Mutating a nanobody against a DUF2116 zinc-ribbon protein

The target was a DUF2116 family Zn-ribbon domain-containing protein from Bacteroidota: MSNERKCLECGDTLRGRADQKFCGVHCRSSYNNKRLSATNNTIRRINRILRKNQLILSHLNPKGKTTVSKTELNFQGFHFGYQTHVQTTRQGRVYHFIYDQGYSLVDADKVMLVHKQE

The starting nanobody, numbered sequentially along its chain, was: QVQLQESGGGLVQAGGSLRLSCAASGSDFEIISMDWDRQAPGKQRELVATIFDDGRTDYADSVKGRFTISRDNAKNTVYLQMNSLKPEDTAVYYCNALVRLRGRRFRDYWGQGTQVTVSS

Structure prediction before any mutation:
Amino acid sequence: MSNERKCLECGDTLRGRADQKFCGVHCRSSYNNKRLSATNNTIRRINRILRKNQLILSHLNPKGKTTVSKTELNFQGFHFGYQTHVQTTRQGRVYHFIYDQGYSLVDADKVMLVHKQE
Amino acid sequence: QVQLQESGGGLVQAGGSLRLSCAASGSDFEIISMDWDRQAPGKQRELVATIFDDGRTDYADSVKGRFTISRDNAKNTVYLQMNSLKPEDTAVYYCNALVRLRGRRFRDYWGQGTQVTVSS
């Protein structure tokens, strides 16, 4: 009892083994559920942004390849900071993908949209 | 333009129920998806419930089995039925809609929020 070891969930003093982190099953479950819940909320909120980005590109590009203005994407509420992956072509052109929908900045206001396949 | 208006908030005892409504108004729009978020003071905004355009629903773990999201397309309204309310459900509840304006672009709209307070 020389050091006050405290339950990670409720803060009560622990009186068991030195490796004990929780005062009981309820606190361990609550702590783990809260950590998982916060992580899942973050994932869900990011997924909402990614889904909206994918819908915007899909709608603007029904034929699988087109050019739009960057102003148009901003008007649609597109979030340029949210993407799933990046691919670079052999010619050095960089495509940013949100799942199956991609874009590349051609110049200051022109954006090429592509649909990467099945 | 589209505006979202939440209603149905208020004070309720723990164990009680409330039904929130979010009515979308405006001209020439189609609702693509609807969400409910909530935010308690000093806490991160939480995505509580989603209803997709195909009717599928998804819920935060903290509300599964207690909350039900639904929509009435004829009225452009989404509902959140909240049962077995707990003090932890106290928050401002916001609705969000992704809409497509007629012949136009996608737009994301938020309501101003409605307060739900659950007393113990």
């Amino acid at each position: 009892m020389s050091n006050e070891r405290k339950c990670l969930e409720c803060g009560d003093t622990l009186r068991g083994r030195a490796d004990q982190k929780f005062c009981g099953v309820h606190c361990r479950s609550s702590y783990n559920n809260k950590r998982l819940s916060a992580t899942n909320n973050t994932i869900r909120r990011i997924n909402r942004i990614l889904r909206k980005n994918q819908l915007i590109l899909s709608h603007l590009n029904p034929k699988g390849k087109t050019t739009v203005s960057k102003t148009e994407l901003n008007f649609q509420g597109f979030h340029f900071g949210y993407q799933t992956h990046v691919q670079t072509t052999r010619q050095g052109r960089v495509y940013h993908f949100i799942y199956d929908q991609g874009y590349s900045l051609v110049d200051a206001d022109k954006v090429m949209l592509v649909h990467k396949q099945e | 333009q589209v505006q979202l208006q939440e209603s149905g908030g208020g004070l309720v005892q723990a164990g009680g129920s409330l039904r929130l409504s979010c009515a979308a108004s405006g001209s020439d729009f189609e609702i693509i998806s609807m969400d409910w978020d909530r935010q308690a003071p000093g806490k991160q905004r939480e995505l509580v419930a989603t209803i997709f355009d195909d009717g599928r629903t998804d819920y935060a773990d903290s509300v599964k089995g207690r909350f039900t999201i639904s929509r009435d397309n004829a009225k452009n309204t989404v509902y959140l039925q909240m049962n077995s309310l707990k003090p932890e459900d106290t928050a401002v509840y916001y609705c969000n809609a992704l809409v497509r304006l007629r012949g136009r672009r996608f737009r994301d709209y938020w309501g101003q929020g409605t307060q739900v307070t659950v007393s113990s």

All structures and outcomes were computed rather than measured, with each effect judged by comparing predicted interfaces.

The first variant, D58->H + R100->Q, had far lower predicted affinity than the starting design, which remained the current lead. In the binder's CDR2, D58 had formed a salt bridge with target R44, while R100 in CDR3 had only grazed target H59. Histidine removed the negative charge facing R44, but the variant could not be docked reliably, and neither mutation could be blamed alone.

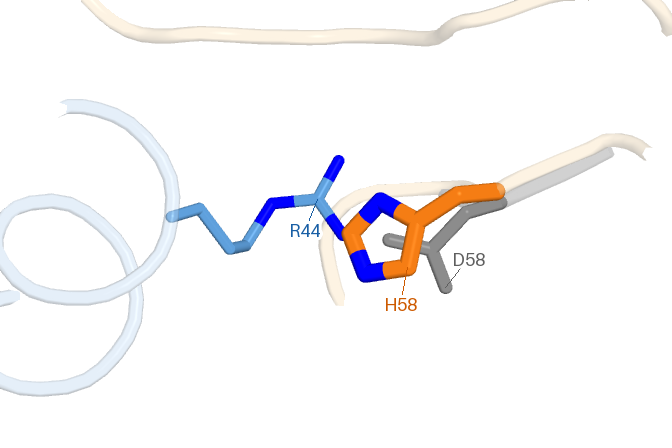
D58->H beside target R44, overlaid on the earlier pose, with the old side chain gray, the new one orange and target residues blue. Only one of the repeated predictions is pictured each time, with dashes for its possible hydrogen bonds; only those that persist from model to model count as bonds in the text.

F52->R + Y59->F, both in CDR2, left predicted affinity about the same. Binder F52 had rested against target R51, and arginine kept that contact despite the like charges. Binder F59 brushed target R44 as tyrosine had. The binder lost its D58 salt bridge but gained one from D35 to target R51, perhaps in compensation.

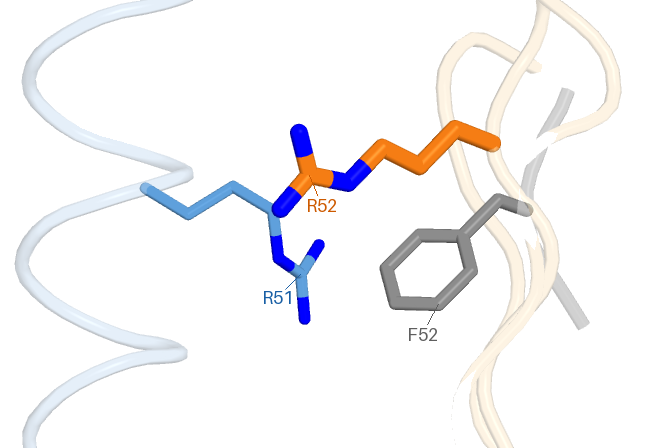
F52->R next to target R51.

With F52->L + Y59->F, predicted affinity again held level. Leucine lay against target R51, suggesting that no ring was needed there. Binder F59 hydrogen-bonded to target R44 through its backbone, which required no tyrosine hydroxyl.

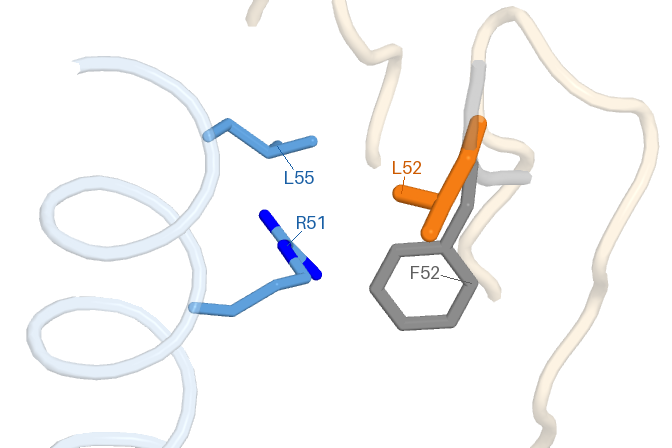
F52->L with target R51 and L55, the old binder overlaid on the new pose.

F106->N lowered predicted affinity. This CDR3 phenylalanine had nestled against target I56 and H59, with a backbone hydrogen bond to target Q76. The variant had no dependable pose, probably because a small polar amide could not replace a ring on that largely nonpolar surface.

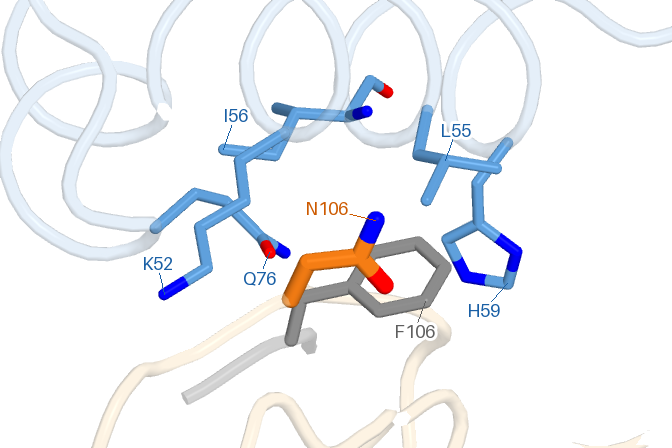
F106->N overlaid on the earlier pose, among target K52, L55, I56, H59 and Q76.

Predicted affinity was essentially unchanged by D53->H + D58->N. In CDR2, histidine gave up a faint contact with target R51, and asparagine reduced the salt bridge with target R44 to a light touch. Binder F106 meanwhile reached target L55. The salt bridge appeared dispensable in this setting.

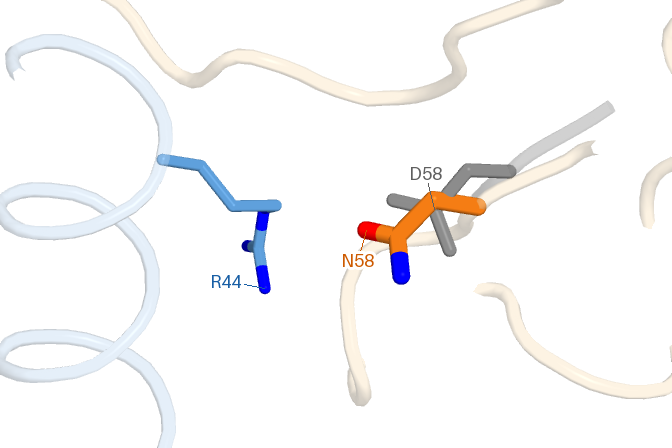
D58->N beside target R44.

D58->W + R107->Q gave far lower predicted affinity. A bulky indole replaced the carboxylate paired with target R44, and CDR3 lost an arginine that had skimmed target F75. Crowding at position 58 was plausible, but no reliable pose emerged to show it.

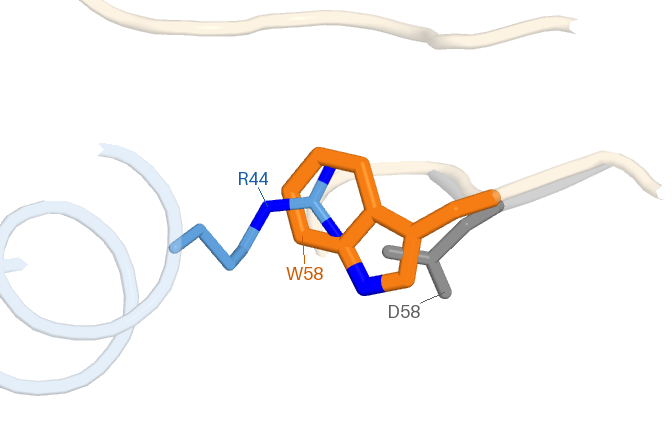
D58->W overlaid on the earlier pose near target R44.

S33->I + L98->W raised predicted affinity, and this variant became the current lead. In CDR1, serine had made no steady contact, whereas isoleucine met target L55. In CDR3, leucine had lain against target K52, and tryptophan extended across K52, L55 and I56. Covering more of this nonpolar helical surface probably outweighed the lost framework contacts with target N41 and R48, although the two mutations' shares were unknown.

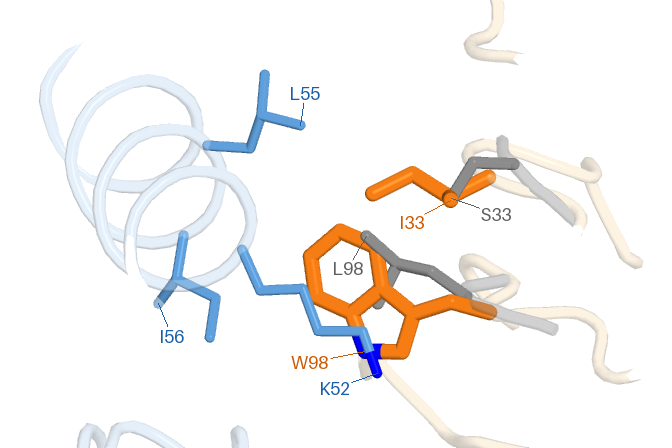
L98->W and S33->I with target K52, L55 and I56.

For Y59->W + W98->Q, predicted affinity fell steeply. Binder position 59, at the edge of target R44, grew larger, while the indole spanning target K52, L55 and I56 became a polar amide. The binding mode was uncertain, and lost nonpolar cover was a likely but unisolated cause.

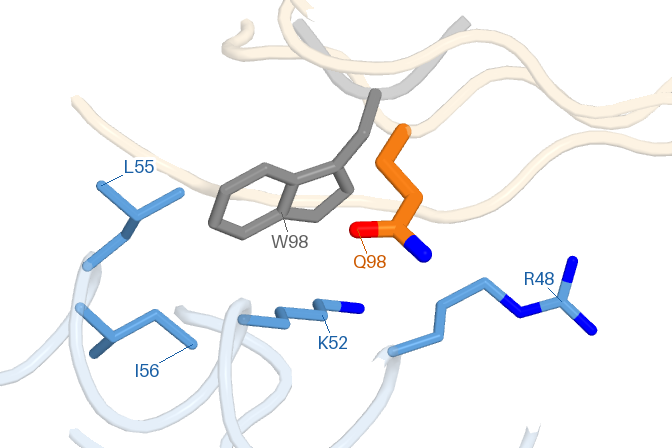
W98->Q near target R48, K52, L55 and I56.

Y59->F + R105->P made no appreciable difference to predicted affinity. Binder F59 again made a backbone hydrogen bond to target R44. In CDR3, proline kept the arginine's contact with target F75 and added Q76, while neighboring binder R104 lost its backbone bond to Q76. Position 105 did not seem to need a charge.

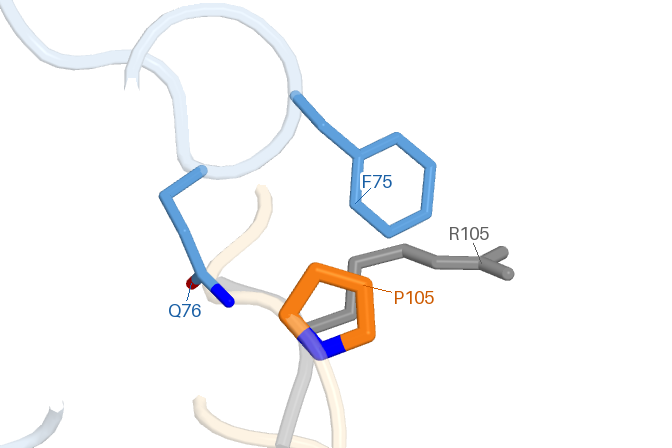
R105->P with target F75 and Q76.

Predicted affinity was far lower with F52->W + D108->L. The ring against target R51 was enlarged, and CDR3 lost the carboxylate that had paired with target K52. Leucine could not balance the lysine's charge, a possible explanation, though no trustworthy pose was found and tryptophan may have contributed.

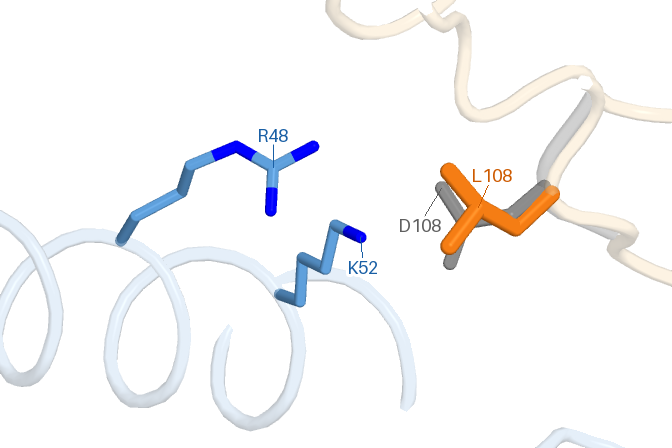
D108->L overlaid on the earlier pose, near target R48 and K52.

D58->S + F106->L also reduced predicted affinity sharply. Serine shortened the side chain touching target R44, and leucine replaced the ring against target I56 and H59. The complex was not modelled with confidence. The result fitted a need for a ring at 106, but serine could have been responsible too.

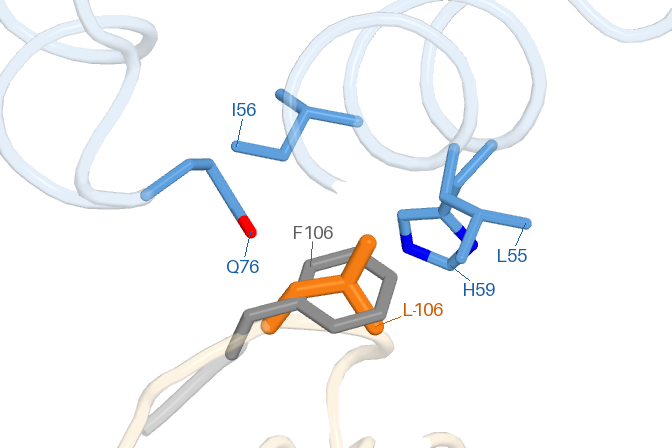
F106->L among target L55, I56, H59 and Q76.

The variant W98->H + R107->L had much lower predicted affinity. Histidine offered a smaller, more polar ring to target K52, L55 and I56, and leucine could not reproduce the hydrogen bond from binder R107 to the backbone of target F75. Either loss might explain why no pose was convincing.

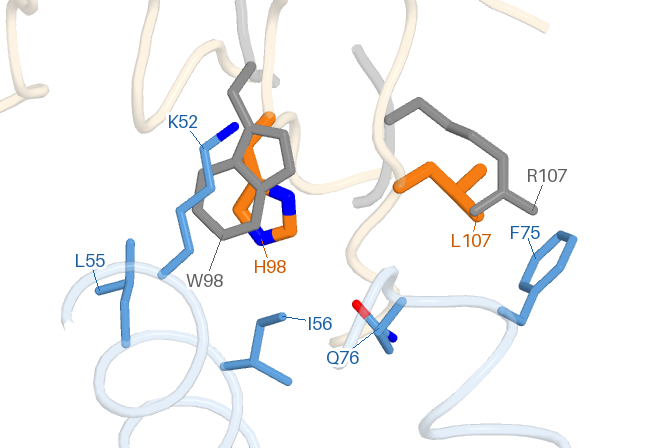
W98->H and R107->L with target K52, L55, I56, F75 and Q76.

R105->Y gave higher predicted affinity and was carried forward in the current lead. Both side chains lay against target F75, and binder R100 actually lost contact with target H59, so the contacts alone did not explain the gain. Tyrosine may have matched the phenyl ring better, while removing a positive charge near a basic target.

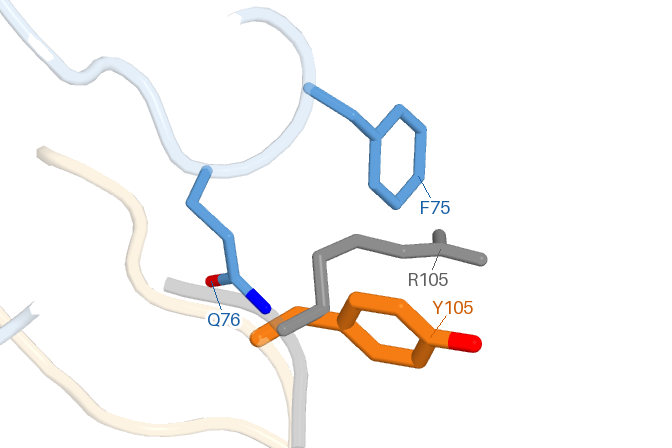
R105->Y beside target F75 and Q76.

F52->S left predicted affinity roughly where it was. Serine traded the ring's contact with target R51 for a hydrogen bond, and the binder's framework contacts shifted from target R44 toward N41. Arginine offers both a nonpolar stem and a polar tip, which may explain why either partner served.

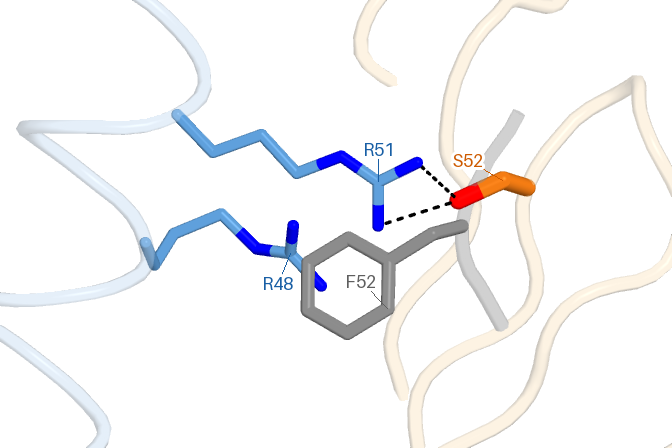
F52->S with target R48 and R51.

Predicted affinity dropped with F52->Y + W98->F. Tyrosine preserved the contact with target R51, but binder F98 reached only target K52 and I56, leaving L55. The smaller ring at 98 was therefore the likelier cause.

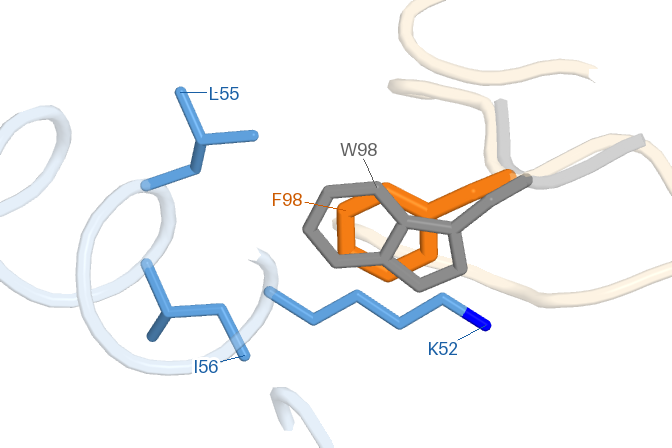
W98->F against target K52, L55 and I56.

I32->V + D58->N resulted in lower predicted affinity. In CDR1, valine grazed target L55 just as isoleucine had. Binder N58 stayed against target R44 but made no salt bridge. Since asparagine had been tolerated earlier, either the charge mattered more in this background or valine carried a cost the contacts did not show.

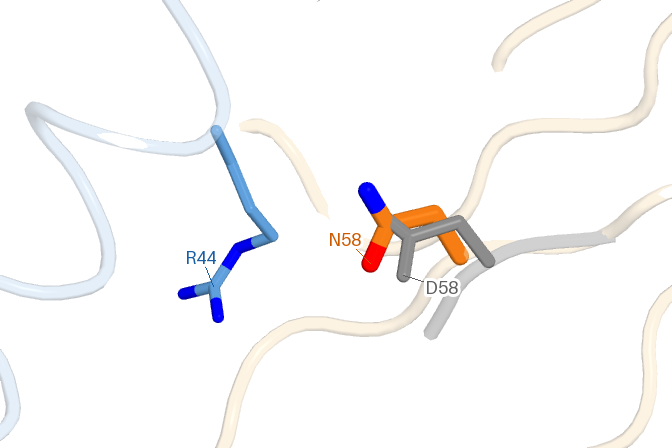
D58->N next to target R44.

D108->E produced no clear change in predicted affinity. The longer glutamate kept the salt bridge to target K52 and added one to target R48. Either acid apparently suited this site, and the extra ion pair brought no evident benefit.

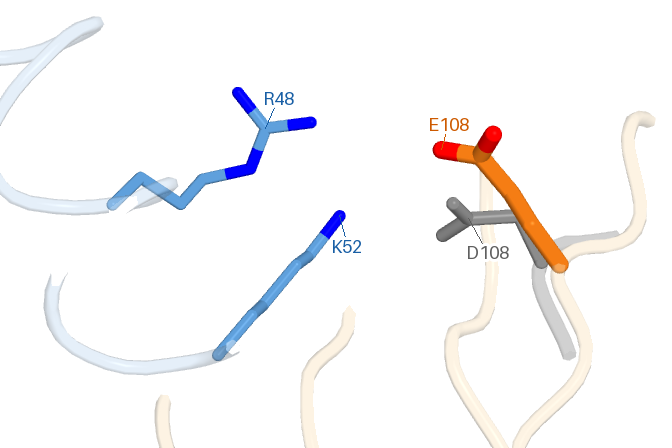
D108->E with target R48 and K52.

With Y105->L, predicted affinity stayed comparable, and tyrosine was retained. Leucine also rested on target F75, while binder R100 regained target H59 and hydrogen-bonded to it. Aromatic stacking was thus apparently unnecessary at 105, where a sizeable uncharged side chain sufficed.

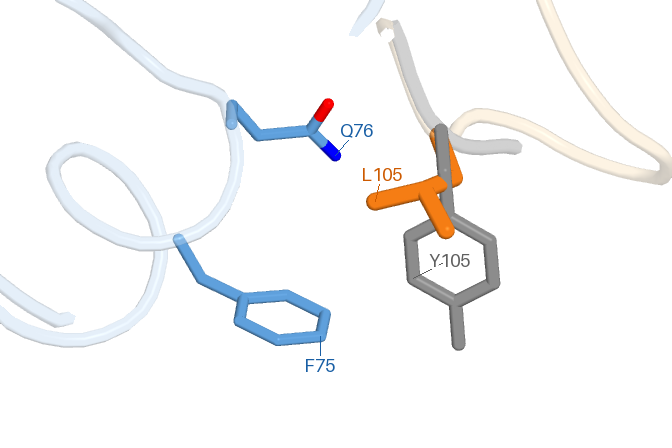
Y105->L beside target F75 and Q76.

F52->Y + R100->L increased predicted affinity, making this variant the current lead. Tyrosine lay against target R48 as well as R51. Leucine settled onto target H59, which arginine had only brushed, and binder F106 extended to target L55. Broader contact and one fewer positive charge plausibly helped, but neither mutation was tested alone.

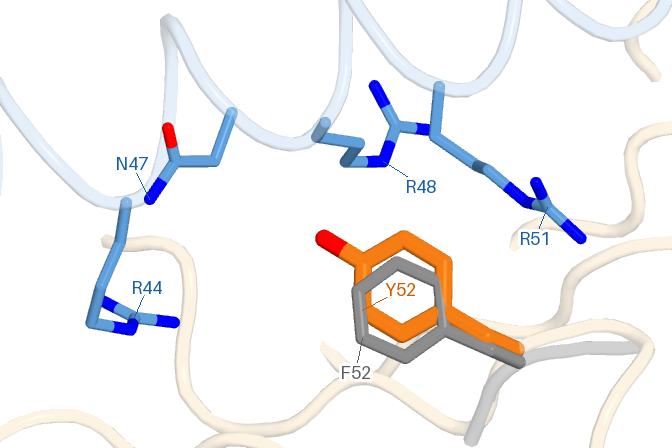
F52->Y among target R44, N47, R48 and R51.

That variant was the best overall, with a confidently modelled interface and far higher predicted affinity than the starting nanobody. It carried S33->I + F52->Y + L98->W + R100->L + R105->Y: QVQLQESGGGLVQAGGSLRLSCAASGSDFEIIIMDWDRQAPGKQRELVATIYDDGRTDYADSVKGRFTISRDNAKNTVYLQMNSLKPEDTAVYYCNAWVLLRGRYFRDYWGQGTQVTVSS

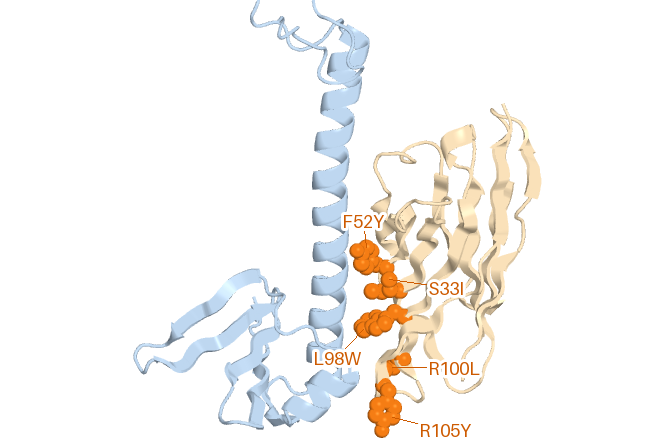
The final complex, with the target pale blue, the binder pale orange and the side chains that differ from the start as orange spheres.

The predictions favored a binder that covered the target's nonpolar surface with large CDR3 side chains. Tryptophan at binder position 98 spanned target K52, L55 and I56, and phenylalanine at 106 covered L55, I56 and H59. Leucine at 100 suited target H59, and tyrosine or leucine at 105 suited target F75. Binder I33 arrived with W98 but was not among the final contacts, so its value remained uncertain.

Against the target's basic residues, the predictions favored keeping acids: binder D35 by target R48, aspartate or glutamate at 108 by target K52, and D58 by target R44, even though that last salt bridge came and went. Binder position 52, facing target R51, accepted varied side chains, with tyrosine in the best design. The changes to avoid were smaller or more polar residues at 98 and 106 and, on evidence from paired mutations only, removing the acid at 108, replacing R107, or placing histidine, tryptophan or serine at 58.